# Mutating an antibody Fv against a Priestia koreensis NlpC/P60 protein

The starting design is an antibody Fv, with a heavy chain (HC) and a light chain (LC), set against an NlpC/P60 domain-containing protein from Priestia koreensis. All structures and binding outcomes here are computed, and none has been checked by experiment.

Target: MSTETLKNLGSPVPVSDMQPGDLVFFDTYKKDGHVGIYAGNGKFLECQGKTGVYIADMSKGYFQRKFNGRVRRI

Starting design: VH: EVQLQQSGPELVKPGASVKMSCKASGYTFTDYYMHWVKQKPGQGLEWIGYIEPEDGVTKYNEKFKGKATLTSDKSSSTAYMELSSLTSEDSAVYYCARNWVLDYWGQGTLVTVSA VL: DIVMTQSPATLSVTPGDRVSLSCRASQSVGEAVHWYRQKSHESPRLLIKYADELESGIPSRFSGSGSGSDFTLSINSVEPEDVGVYYCQNHQLGVFTFGSGTKLEIK

Folding the sequences together gives this model.
């Protein structure tokens, strides 16, 4: 499922209401080019179809800079 | 070229409401947040809230809940802010600014509340 | 809410001076601090995003640094056109908070 399709799933959620399990979106190579699953405490799981699941940090560093504020609750 | 064109100045009486606009051009309106920021004469910047035009999701600074209402119209690429129950404390310049980091700003709309 | 504290409130300098403007967050915000300049009678303009990323079209004399709670905007050689008010701003947790501003003046 493409990132374009994923950004239309579920309900939109303001960042202030973000909870574990919510989809979080990042502007990497393109707008909404990367998506993850929020895991709480500023961490998220990367959703990659052919690679494993990885924990990344969105409270600082690269992914904080790429986070675009879009959150979807399935 | 990205442009945010705001509606003209408003002179209004206490107790009234005012609705101002911010028309976007030069980019895909629904891809970016639109913020509103207040600046009283000679004072600093105060964030009011944002709207996500694609989904209609809003977030308000608690100070402005009940005072400001944010809407948008995708077909006209225009964001709106309505201020209600105006008092002299609402006399200010109001800016729209886009994106998660406020990278482009409108020229501002002056609201003067006078008896 | 996160409070952004800027100092000094006013800074008077001579063209060519190196200056630093301070911004302190009440709690850690990673690198999510952005800097704006507002010239008299103009809209604010983004200068630096995420503490240290210079925005396109901004002169290289501007730079930023910091992480966590302590952030600095530097101008390595002030020019007369740099007069204005400088605001830092944080958007951690989806709430957008400006500092009170530092007014930069030429003596």
């Amino acid at each position: 499922m493409s990132t374009e399709t994923l950004k239309n799933l579920g309900s939109p959620v303001p960042v202030s209401d973000m909870q574990p399990g919510d989809l979080v979106f990042f502007d990497t190579y393109k707008k909404d080019g990367h998506v993850g699953i929020y895991a709480g405490n500023g961490k998220f799981l990367e959703c990659q179809g052919k690679t494993g699941v990885y924990i990344a940090d969105m409270s600082k560093g690269y992914f904080q800079r790429k986070f675009n504020g879009r959150v979807r609750r399935i | 070229e990205v442009q945010l064109q705001q509606s003209g100045p408003e002179l209004v009486k206490p107790g009234a409401s005012v609705k101002m606009s911010c028309k976007a051009s030069g980019y895909t309106f629904t891809d970016y947040y639109m913020h509103w920021v207040k600046q009283k004469p000679g004072q600093g910047l105060e964030w009011i809230g944002y709207i996500e035009p694609e989904d209609g999701v809003t977030k308000y600074n608690e100070k402005f809940k009940g005072k400001a209402t944010l809407t948008s119209d995708k077909s006209s690429s225009t964001a709106y802010m309505e201020l209600s129950s105006l008092t002299s404390e609402d006399s200010a310049v109001y800016y729209c600014a886009r994106n998660w980091v406020l990278d482009y700003w409108g020229q501002g709309t002056l609201v003067t509340v006078s008896a | 809410d996160i409070v952004m504290t800027q100092s000094p409130a006013t800074l008077s300098v001579t063209p060519g001076d190196r200056v630093s403007l301070s911004c302190r967050a009440s709690q850690s915000v990673g690198e999510a601090v952005h800097w704006y300049r507002q010239k008299s009678h103009e809209s604010p303009r983004l200068l630096i995003k995420y503490a240290d990323e210079l925005e396109s079209g901004i002169p290289s004399r501007f730079s930023g640094s910091g992480s966590g709670s302590d952030f600095t905007l530097s101008i390595n050689s002030v020019e007369p056109e740099d007069v204005g008010v400088y605001y830092c701003q944080n958007h951690q947790l989806g709430v957008f908070t400006f500092g009170s501003g530092t007014k930069l003046e030429i003596k």

Numbering runs sequentially along each chain. Residues without an HC or LC prefix belong to the target.

The LC sits against helical Q64 and R65, with LC Y50 lying on both and LC D52 and LC E53 forming salt bridges to R65. The HC mostly covers loops: HC W100 rests on V15, N68 and G69, while HC E52 and HC D55 pair with R70. Each mutant is made from the reference, the best design so far, and compared with it.

## HC V57→W and LC G30→W

This pair appears to impair predicted binding severely. HC V57 rests on P12 and P14, and LC G30 grazes S59, K60 and Q64. The mutant cannot be placed reliably, possibly because one or both sites lack room for tryptophan. The starting design remains the reference.

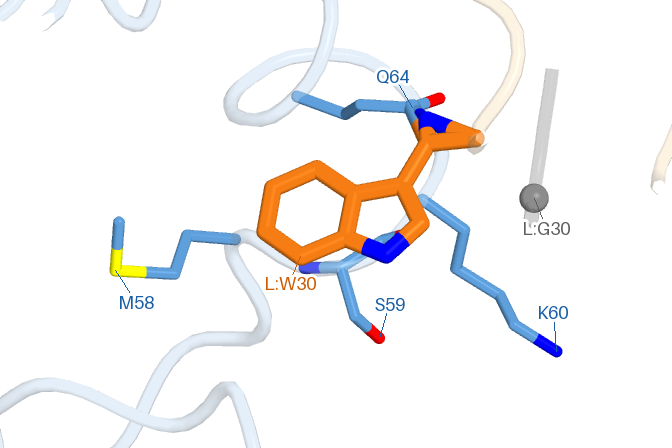
LC G30→W near M58, S59, K60 and Q64, with the old side chain gray, the new one orange and target residues blue. These views use one predicted model apiece and draw its polar contacts as dashes; a bond that most other predictions lack is treated as absent in the text.

## HC Y33→H and LC L93→N

Applied to the reference, these mutations favor predicted binding. HC H33 keeps tyrosine's contact with G69 but loses the hydrogen bond to its backbone. LC N93, like the leucine, only brushes V15 and S16.

Elsewhere, HC D31 gains a salt bridge to K7 and HC K59 settles against S16. HC E52 and HC D55 lose their R70 bridges, and LC Q92 its hydrogen bond to Q64. These mixed shifts do not clearly explain the gain or single out either mutation. Both carry forward in the new reference.

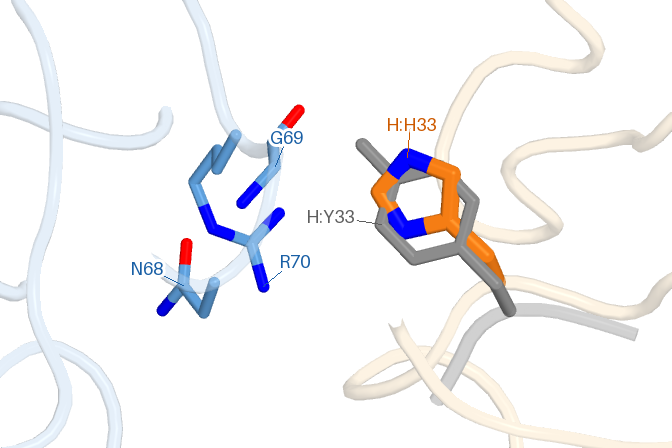
HC Y33→H beside N68, G69 and R70.

## HC D31→L and LC Y50→R

This mutant is predicted to bind far more loosely, and it has no dependable pose. Leucine cannot reproduce the HC D31 salt bridge to K7. LC Y50 lies against Q64 and R65 and hydrogen-bonds to both, whereas arginine would bring positive charge beside R65. Either change could be costly, and neither is kept.

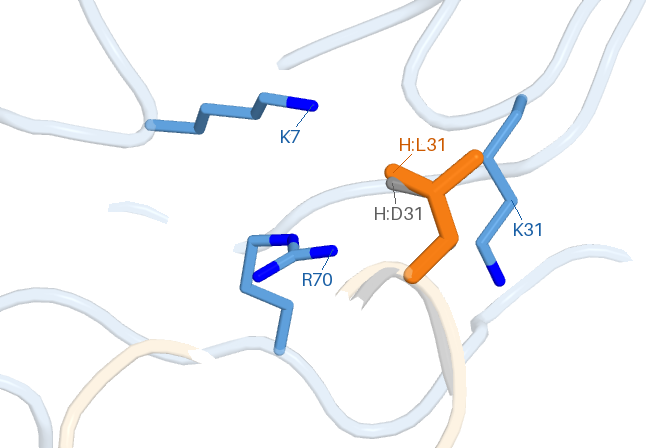
HC D31→L overlaid on the reference pose, with K7, K31 and R70.

## HC T30→W and HC Y32→E

With these mutations, predicted binding weakens. HC T30 skims R70, but tryptophan finds no lasting contact. HC E32 replaces the tyrosine's packing on K31 with a salt bridge. HC E52 regains R70 and LC A32 meets Q64, while HC W100 loses F67. The new charge pairs may not repay the lost aromatic packing. The reference stands.

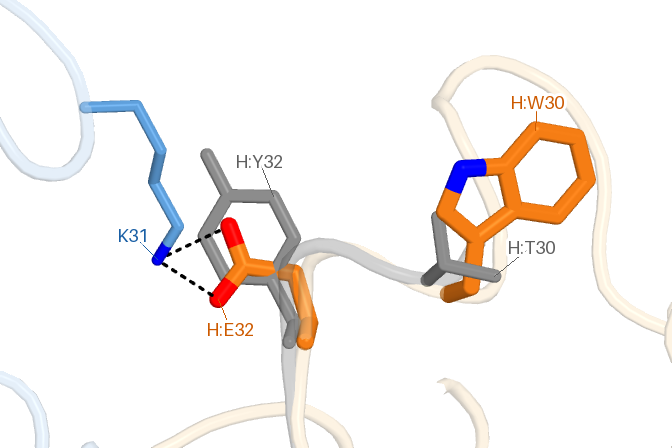
HC Y32→E and HC T30→W, shown with K31.

## LC A32→S and LC E53→Q

The predicted outcome is a large loss of affinity. LC A32 has only marginal contact with Q64, while LC E53 lies against R65 and forms a salt bridge. Glutamine keeps the shape but removes the charge, a plausible reason why no convincing complex emerges, though the serine may contribute. Both are dropped.

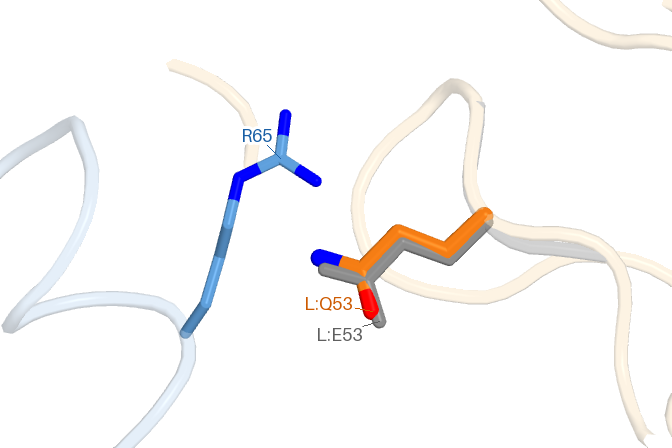
LC E53→Q overlaid on the reference pose, next to R65.

## LC V29→Y and LC E31→H

Modelled binding strength seems far below that of the reference. Both original residues hydrogen-bond to Q64 through their backbones, and LC E31 also bonds to the G61 backbone and leans on R65. The mutant's placement is uncertain. The new rings may distort a loop that depends on backbone positioning, and neither is retained.

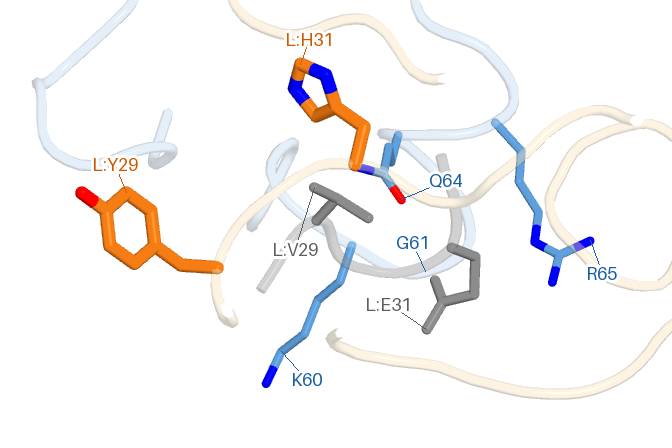
LC E31→H and LC V29→Y overlaid on the reference pose, with K60, G61, Q64 and R65.

## HC E54→D and LC Y50→R

This combination appears to impair predicted binding greatly, leaving no trustworthy pose. HC E54 hardly reaches N8, and aspartate keeps its charge. Suspicion therefore falls on losing the LC Y50 ring from Q64 and R65, especially as the same mutation has now fared badly with different partners. The reference is unchanged.

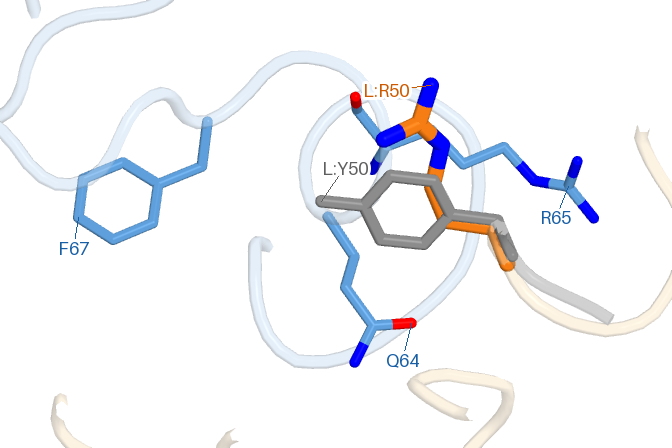
LC Y50→R overlaid on the reference pose, with Q64, R65 and F67.

## HC D31→L and HC K59→R

Applied to the reference, this pair strongly disfavors predicted binding. Leucine again removes the charge facing K7, at a position that also contacts K31 and R70. Arginine preserves the charge of HC K59 but might not preserve its fit and hydrogen bond with S16. With no reliable pose to separate these effects, both are set aside.

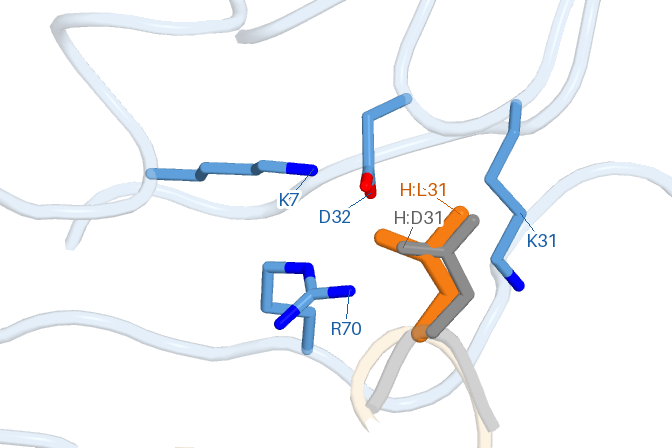
HC D31→L overlaid on the reference pose, with K7, K31, D32 and R70.

## LC Y50→L and LC D52→E

The mutant is expected to bind much more loosely, and its docking is unresolved. Leucine lacks the flat ring that LC Y50 lays against Q64 and R65. Glutamate retains the charge with which LC D52 bridges to R65, but reaches further. Geometry may matter here as well as charge. Neither mutation carries forward.

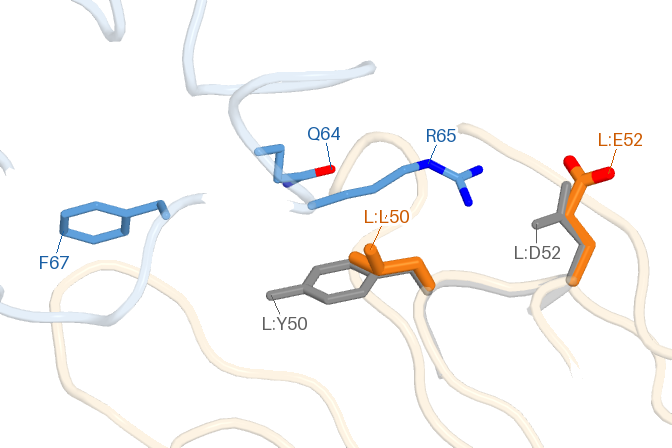
LC Y50→L and LC D52→E overlaid on the reference pose, with Q64, R65 and F67.

## HC N99→D and LC Q92→L

With this pair, computed binding weakens. HC N99 has no consistent target contact, and aspartate only grazes K31. LC L92 stays as peripheral to Q64 as the glutamine. HC Y50 gains a hydrogen bond to the V15 backbone, so the contacts leave the decline unexplained. The reference stays.

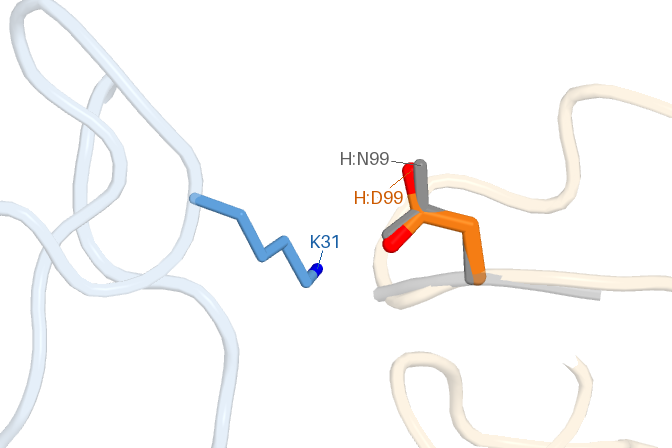
HC N99→D near K31.

## HC E52→Q and HC D55→L

The prediction is a steep loss of affinity, with no credible bound arrangement. In the reference, both acids form salt bridges to R72, and HC D55 also rests on P12. Neutralizing both probably leaves R72 without a suitable partner. The mutant is discarded.

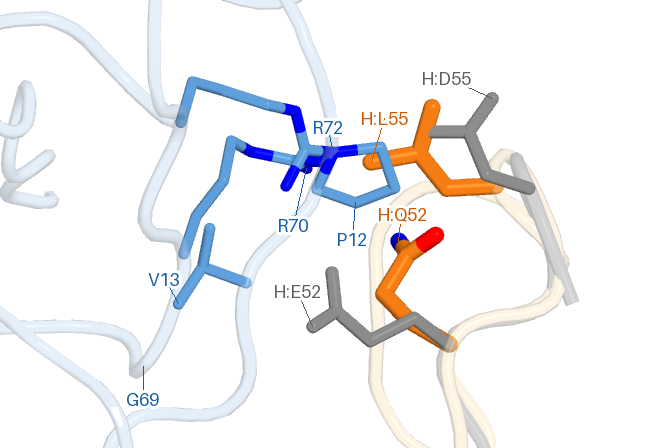
HC D55→L and HC E52→Q overlaid on the reference pose, with P12, V13, G69, R70 and R72.

## HC E52→Y and HC E54→Y

Modelled binding strength seems far higher than for the reference. HC Y52 gives up the R72 salt bridge to lie against R70 and hydrogen-bond to it. Where glutamate scarcely touches N8, HC Y54 spreads over K7, N8 and R70 and hydrogen-bonds to N8. LC A32 gains contact with Q64, while HC D31 loses its K7 bridge and HC V57 leaves P12.

Tyrosine rings suit long lysine and arginine side chains, offering broad surfaces along with a polar hydroxyl. That probably outweighs the lost bridges, particularly as HC D55 still pairs with R72. The credit belongs to the pair, which enters the new reference.

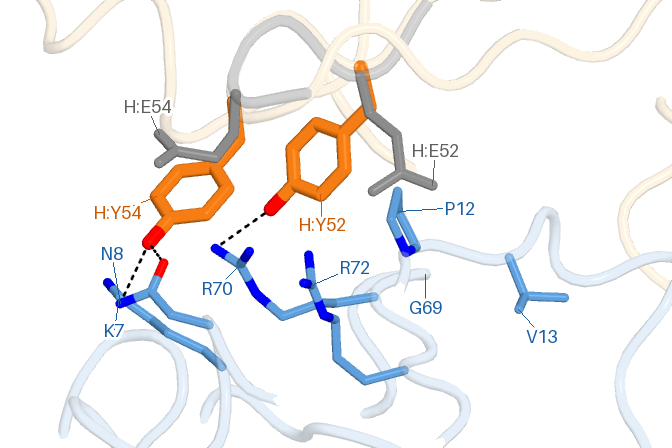
HC E54→Y and HC E52→Y among K7, N8, P12, V13, G69, R70 and R72.

## HC Y50→L and LC G94→I

These mutations appear to impair predicted binding sharply. HC Y50 only skirts P14 and V15, and LC G94 only V15 and S16. Such light contacts do not explain why the mutant lacks a well-defined pose, although the ring or the flexible glycine might support loop shape. Neither is adopted.

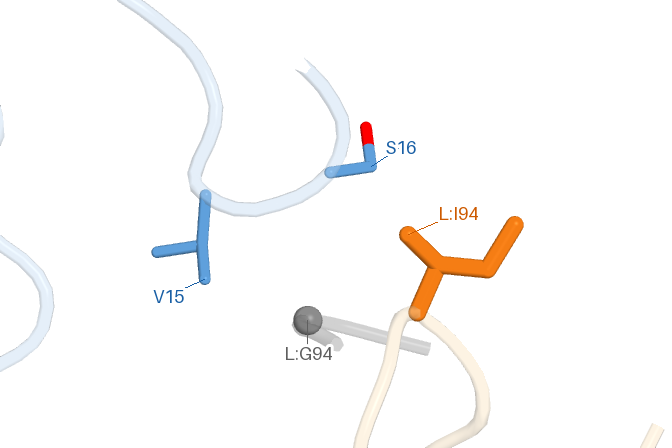
LC G94→I beside V15 and S16.

## HC W100→F and LC D52→Y

Applied to the reference, the pair heavily disfavors computed binding. HC F100 still touches V15, F67, N68 and G69, but with a smaller ring. LC Y52 trades the R65 salt bridge for packing and a hydrogen bond, and HC V57 regains P12. Thinner coverage or the missing charge could be responsible, so tyrosine is no automatic substitute for an acid facing arginine. The reference holds.

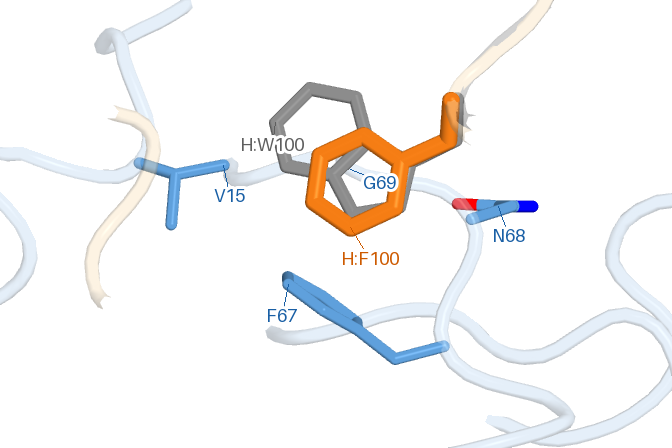
HC W100→F against V15, F67, N68 and G69.

## HC Y52→L and LC Y50→S

This mutant is predicted to bind far more loosely and cannot be positioned with confidence. Leucine cannot make the hydrogen bond that HC Y52 offers R70, and serine is too small to cover Q64 and R65 as LC Y50 does. Removing a ring from each chain's contact patch plausibly undermines the fit. Neither mutation is kept.

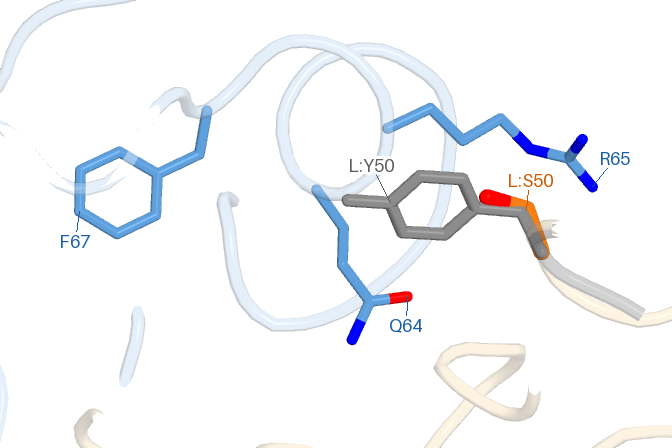
LC Y50→S overlaid on the reference pose, with Q64, R65 and F67.

## The resulting design

The best design carries HC Y33→H, HC E52→Y, HC E54→Y and LC L93→N. Its interface is modelled with confidence, and its predicted binding is far better than that of the starting design.

Final design: VH: EVQLQQSGPELVKPGASVKMSCKASGYTFTDYHMHWVKQKPGQGLEWIGYIYPYDGVTKYNEKFKGKATLTSDKSSSTAYMELSSLTSEDSAVYYCARNWVLDYWGQGTLVTVSA VL: DIVMTQSPATLSVTPGDRVSLSCRASQSVGEAVHWYRQKSHESPRLLIKYADELESGIPSRFSGSGSGSDFTLSINSVEPEDVGVYYCQNHQNGVFTFGSGTKLEIK

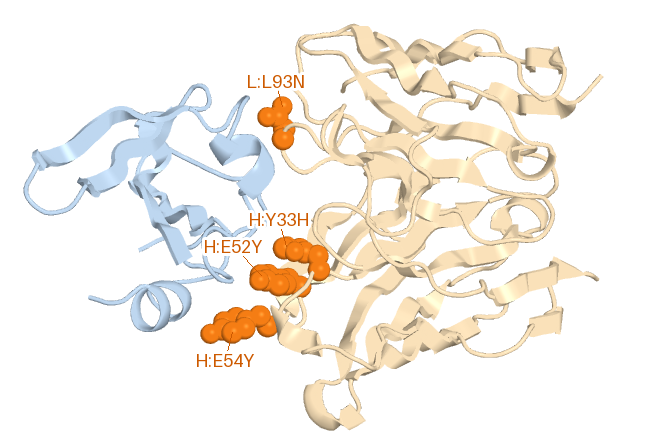
The final complex, with the target pale blue, the binder pale orange and side chains that differ from the start as orange spheres.

## What this target wants

The predictions favor aromatic packing alongside well-placed acids. Around K7, N8 and R70, they favor tyrosines at HC 52 and HC 54, with HC D55 retained for R72. The patch of V15, F67, N68 and G69 suits the large ring of HC W100, with HC H33 beside G69. HC D31 and HC Y32 cover K31, while HC V57 and HC K59 meet the loop from V13 to S16.

At Q64 and R65, the favored arrangement is the LC Y50 ring, the charges of LC D52 and LC E53, and the backbone hydrogen bonds of LC V29 and LC E31. Every mutant replacing LC Y50 fares much worse.

The predictions argue against removing the acids around R65, leaving R72 without an acidic partner, or adding bulk at HC 57, LC 29, LC 30 and LC 94. Because all mutations come in pairs, these preferences for individual positions remain inferences.